# Fitting a helical minibinder to Giardia ribosomal protein L31e

The target was ribosomal protein L31e from Giardia. Its site posed a mixed chemical problem: a tryptophan and small nonpolar side chains lay among arginines and lysines, so a binder had to cover a greasy patch while accommodating the charges around it. All structures and binding effects described here were computed, not measured, and however plausible they remain predictions.

Target sequence: MGIVYEHTIRLNKAVRGKPSKKAAPIAIRAIRAQVEKLAKVEDVRLDPSVNVFVWSRGIRHVPRRIRLEVRLEGDDEHKFAYVINKDVENFKHLTTEKKGSEDGSE

Starting binder: DLKKEFIIALGELQDELDYEKYYGDPNYAKKVISSYNYAKKLAEKIKSDNVEEMMEFAEEEFEEFLKKLKKKQ

Co-folded model of the target and the binder:
């Protein structure tokens, strides 16, 4: 179904205590892990906008937070989550949201 | 913009390397090798300390991939 989530991840917390020289790849793996739990799928596919955002400051310095749009796609045999960076100006008061799908048309 | 293109290529490489349960598939192995070579080619053109550091990460991950590939031969 066309379920869509919006979710904010604290990247600085996800990489805290980890080697700083691998902060960006660790942040990417944390994004995948949280989306796997959120959307209950094993197959998580990242739009290039996510990588561009997370890696934009080099491998050692990640942004503090990222807002994600997570689209649950695929058929009943192979569900996957497609993840897009929602470019927001302000993370204040943003909570995790789950929105219903457009029924059957996509 | 070469740096943006490099970051996109690096992300694709990381995705492919994280999908390691299909390493036994020759077509997938060829894809991973192609993705690594493309990222390396872009990194060489950019001449940035940040990109070199990102490429060091990619090289470490790719070397692990090659070790797994050799074990299957």
């Amino acid at each position: 179904m066309g379920i869509v989530y919006e979710h904010t991840i604290r990247l600085n917390k996800a990489v805290r205590g980890k080697p700083s020289k691998k902060a960006a790849p660790i942040a990417i793996r944390a994004i995948r892990a949280q989306v796997e739990k959120l959307a209950k799928v094993e197959d998580v596919r990242l739009d290039p906008s996510v990588n561009v955002f997370v890696w934009s400051r080099g491998i050692r310095h990640v942004p503090r937070r990222i807002r994600l749009e997570v689209r649950l796609e695929g058929d009943d045999e192979h569900k996957f989550a497609y993840v897009i960076n929602k470019d927001v100006e302000n993370f204040k008061h943003l909570t995790t949201e789950k929105k219903g799908s457009e029924d059957g048309s996509e | 913009d070469l740096k943006k293109e490099f970051i996109i290529a690096l992300g694709e490489l990381q995705d492919e390397l994280d999908y390691e349960k299909y390493y036994g598939d020759p077509n997938y192995a060829k894809k991973v090798i192609s993705s690594y070579n493309y990222a390396k080619k872009l990194a060489e053109k950019i001449k940035s300390d940040n990109v070199e550091e990102m490429m060091e990460f990619a090289e470490e991950e790719f070397e692990e991939f090659l070790k797994k590939l050799k074990k299957k031969q």

Binder helices 1 and 3 faced the site. Each mutant was built on the current lead and compared with it.

## 1. E53D/M54Q

With E53D/M54Q introduced, predicted affinity fell. In helix 3, E53 had formed a salt bridge with target R60 and packed against I59, while M54 lay on target W55 and G58. The mutant had no reliable pose, so neither the shorter acid nor the polar amide could be blamed individually.

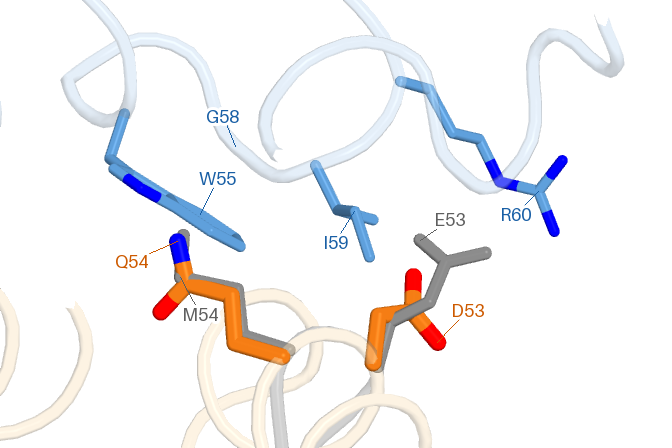
Binder E53D/M54Q near target W55, G58, I59 and R60, with old side chains gray, new ones orange and target residues blue. Dashes in these pictures mark polar contacts in a single prediction; the description keeps to bonds found in a majority of the models.

## 2. E60T

According to the model, E60T left binding essentially unaffected. Threonine gave up the salt bridge to target K22 and found no lasting replacement, suggesting that this ion pair contributed little. The lead kept E60.

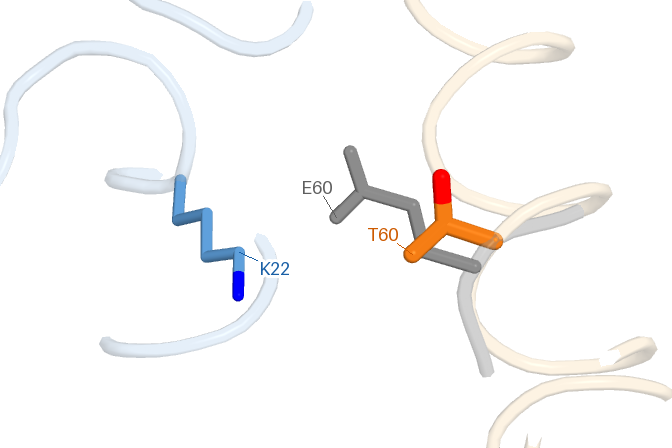
Binder E60T beside target K22.

## 3. Q14Y

Q14Y was assessed and predicted to underperform the current lead by a wide margin. In helix 1, Q14 had hydrogen-bonded to the backbone of target P25 and packed against P25 and I28. No dependable pose emerged with tyrosine, whose rigid ring may have been too bulky here.

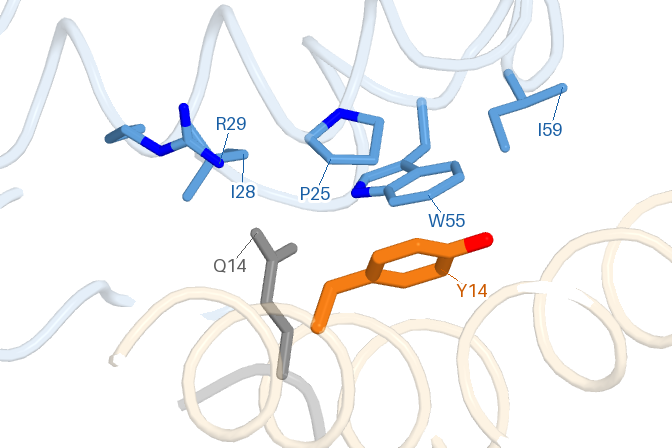
Binder Q14Y among target P25, I28, R29, W55 and I59.

## 4. E61D

With E61D in place, computed affinity dropped. The shorter acid paired with target K22 instead of R29, while binder M54 gained contact with target I59, and binder F57 with target K22. These contacts did not readily explain the loss.

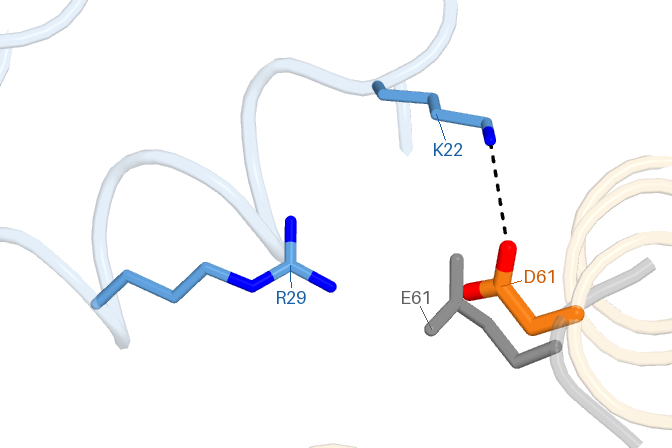
Binder E61D with target K22 and R29.

## 5. D18N/E53A

In the model, D18N/E53A decreased binding. Neutral N18 rested against target R32, giving up the salt bridge to R29, and A53 lost the bridge to target R60 and only grazed I59. Binder I8 also left target V52. Removing two acids from beside a basic surface was a plausible cause, though their shares were unresolved.

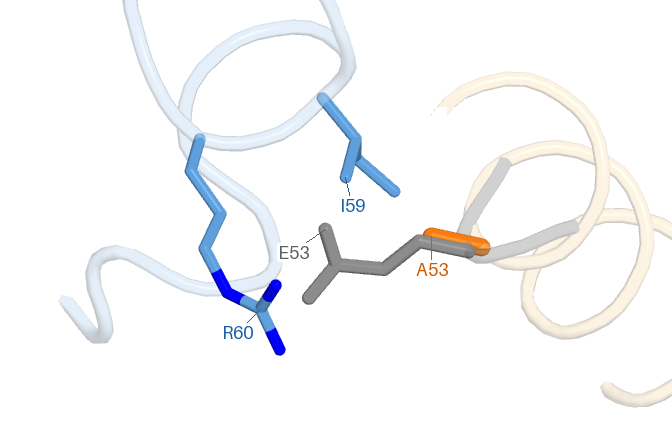
Binder E53A beside target I59 and R60.

## 6. K4R/E61S

K4R/E61S was predicted to perform like the current lead and was not retained. Arginine packed on target V52 as lysine had, while serine abandoned the salt bridge to target R29. Unless R4 compensated, that bridge was dispensable, and its loss alone would not explain E61D.

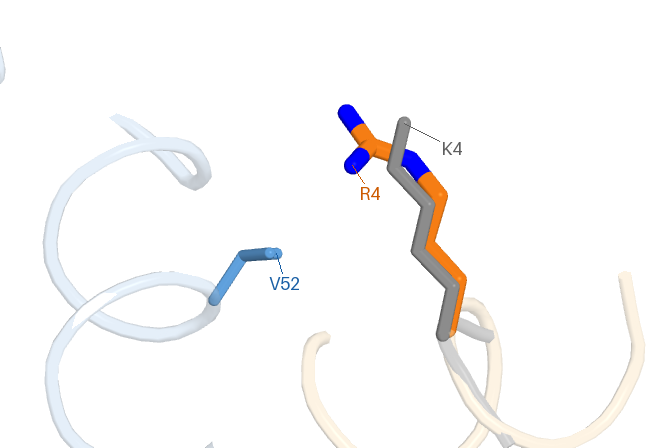
Binder K4R beside target V52.

## 7. G11A/F57K

With G11A/F57K introduced, predicted affinity fell sharply. G11 had only brushed target N51, whereas F57 had covered target P25, W55 and I59. The mutant could not be placed reliably. Exchanging an aromatic ring for a cation on a nonpolar patch seemed the likelier cause, although it was not tested alone.

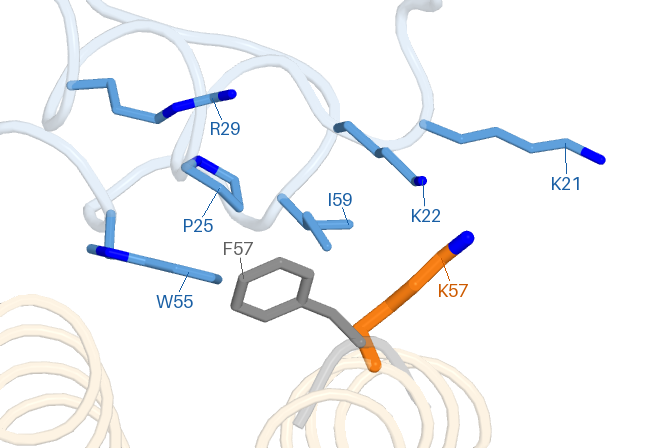
Binder F57K among target K21, K22, P25, R29, W55 and I59.

## 8. G11A/E53D

The model indicated that G11A/E53D decreased binding. The added methyl of A11 packed on target N51, but D53 held neither I59 nor R60. Binder D18 gained packing on target R29, while binder E61 lost its bridge to it. Aspartate's shorter reach may have mattered, but alanine could not be excluded.

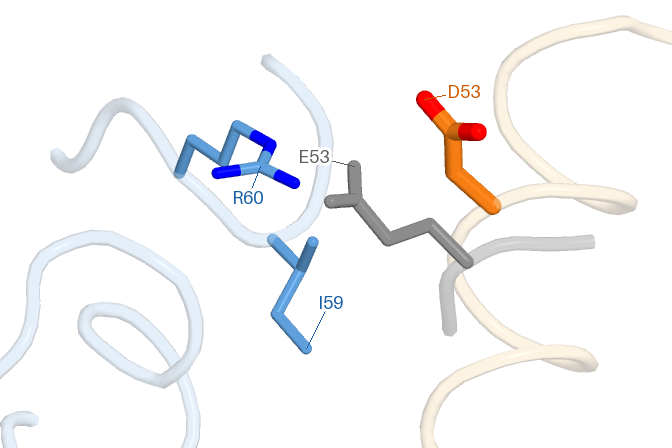
Binder E53D near target I59 and R60.

## 9. K3R/N50S

K3R/N50S was predicted to outperform the current lead, and replaced it. K3 had scarcely reached target S56, whereas R3 hydrogen-bonded to its backbone, a role suited to the long guanidinium-tipped side chain. S50 merely skimmed target G58, where N50 had skimmed R57 and G58. The hydrogen bond was a plausible, unisolated source of the gain.

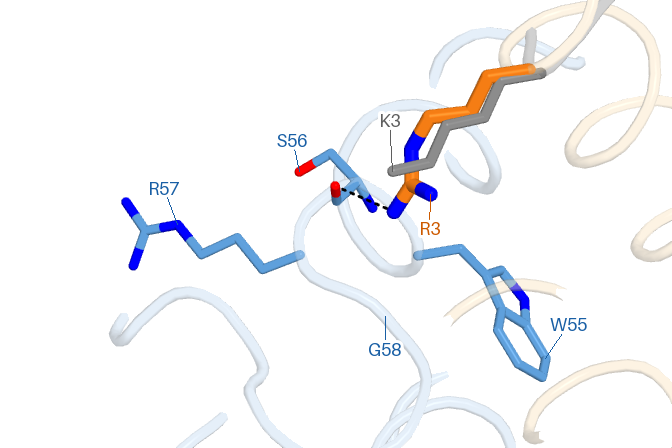
Binder K3R near target W55, S56, R57 and G58.

## 10. Y22K

With Y22K introduced, predicted affinity rose, and the mutation was carried forward. Neither residue at this helix 1 position made persistent contact with the target. The only new proximity, binder K21 near target R29, brought like charges together, so the contacts left the gain unexplained.

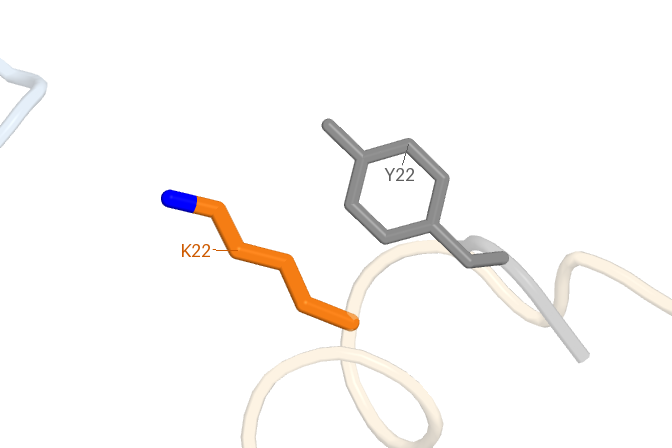
Binder Y22K, with the old binder overlaid on the new pose and no target residue close enough to draw.

## 11. L10I/E53D

According to the model, L10I/E53D decreased binding. I10 still packed on target W55, and D53 kept both the I59 contact and the R60 salt bridge. The β-branched isoleucine or the shorter acid may have fitted less well, but the contacts showed no clear cause.

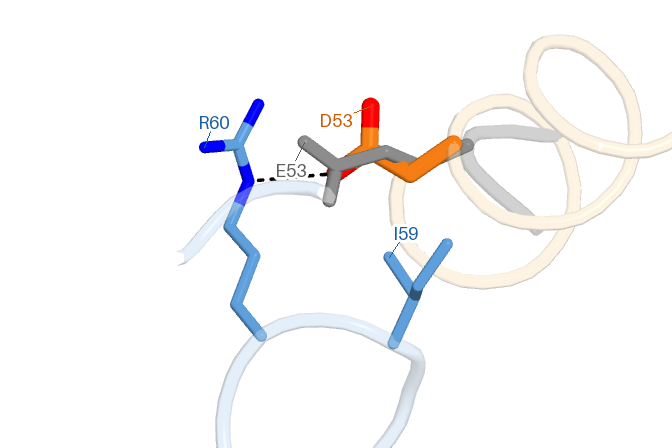
Binder E53D with target I59 and R60.

## 12. I8V

I8V was assessed and predicted to match the current lead, which kept isoleucine. One carbon smaller, valine stayed on target P48 but lost V52, apparently at little cost.

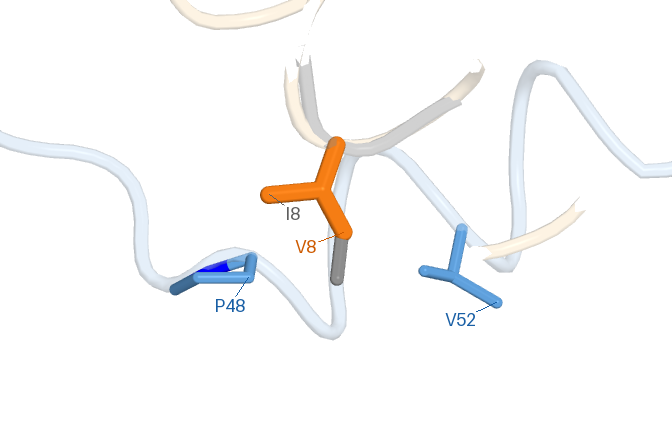
Binder I8V beside target P48 and V52.

## 13. M54A

With M54A introduced, computed affinity fell steeply. Methionine had spanned target W55, G58 and I59, while alanine made only glancing contact with W55 and I59. Binder R3, I8 and F57 also lost their holds on target S56, V52 and W55, respectively. The long nonpolar side chain thus appeared to seat both helices.

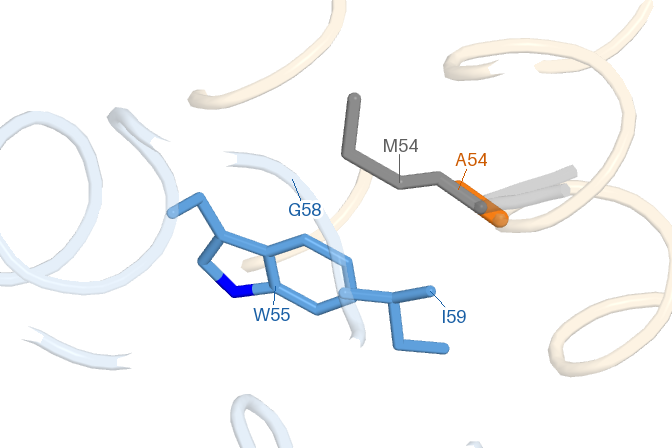
Binder M54A against target W55, G58 and I59.

## 14. Q14L/Y23F

In the model, Q14L/Y23F increased binding, and this mutant became the current lead. L14 packed on target W55, giving up glutamine's contacts with P25 and I28. F23 packed on target D43, where tyrosine had made no stable contact.

The wider interface shifted too. Binder D15 gained a hydrogen bond to target N51, binder D18 switched from target R29 to R32, and binder K22 reached target E42. Binder E61 lost target R29, and binder F57 left target W55. Leucine may have offered nonpolar surface without the bulk of Y14, but credit belonged to the pair.

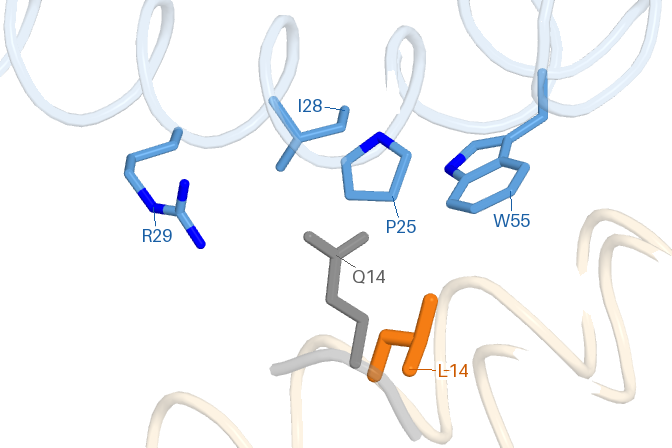
Binder Q14L among target P25, I28, R29 and W55.

## 15. I8M/K22N

I8M/K22N was predicted to fall far short of the current lead. M8 only grazed target P48 and V52. Binder K22 had bridged to target E36 and hydrogen-bonded to the E42 backbone, but short, neutral N22 did neither. The D15 bond to target N51, the D18 bridge to target R32 and the F23 contact with target D43 also vanished, although binder F57 regained W55. Since I8V had been tolerated on an earlier lead, losing lysine seemed the likelier cause, though this was not isolated.

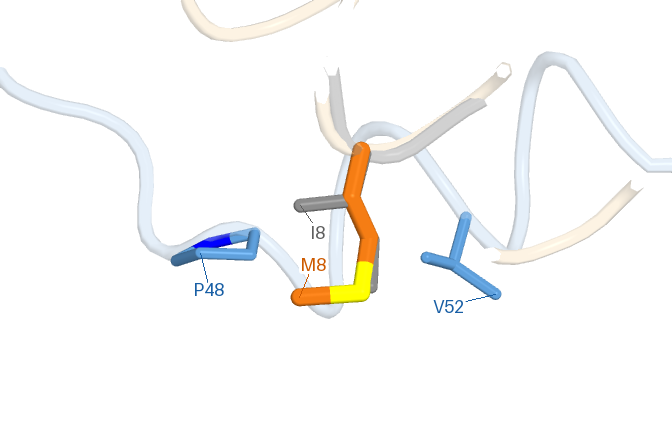
Binder I8M beside target P48 and V52.

## 16. K30N

With K30N introduced, predicted affinity held steady. This helix 2 position made no sustained target contact with either side chain, and the lead kept lysine.

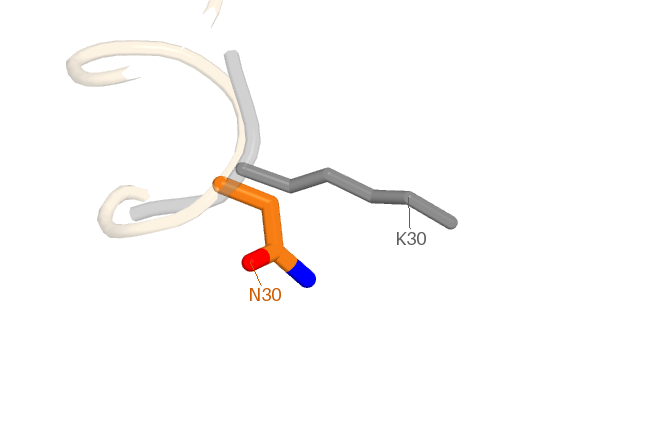
Binder K30N, with no target residue close enough to draw.

## The resulting binder and its interface

Mutant 14 was the best overall, carrying K3R/Q14L/Y22K/Y23F/N50S. It was predicted to bind far better than the starting binder, with a confidently modelled interface.

Final binder: DLRKEFIIALGELLDELDYEKKFGDPNYAKKVISSYNYAKKLAEKIKSDSVEEMMEFAEEEFEEFLKKLKKKQ

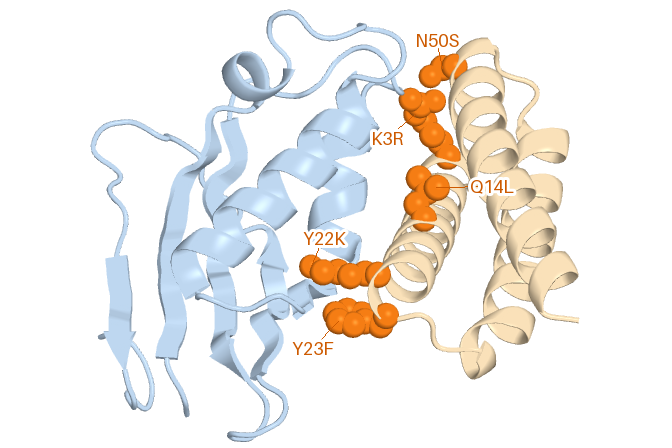
The final complex, with the target pale blue, the binder pale orange and side chains differing from the start as orange spheres.

The predictions favored nonpolar cover for target W55 and its neighbors. Binder I7, L10, L14 and M54 lay on the tryptophan, F57 covered target P25 and I59, and K4, I7 and I8 met target V52. The long side chain at 54 had the most direct support.

Around this core, they favored well-placed polar partners: binder R3 for the target S56 backbone, D15 and D18 for target R32, K22 for target E36 and E42, and E53 for target R60, with F23 resting on target D43. Every mutant that altered E53 was predicted to bind worse, though each carried a second mutation. The salt bridges from binder E60 and E61 appeared optional.

The predictions argued against alanine at binder position 54, tyrosine at 14 and aspartate at 61. Less certainly, because these mutations came in pairs, they disfavored a cation at 57, a shorter side chain at 53 and a short neutral one at 22.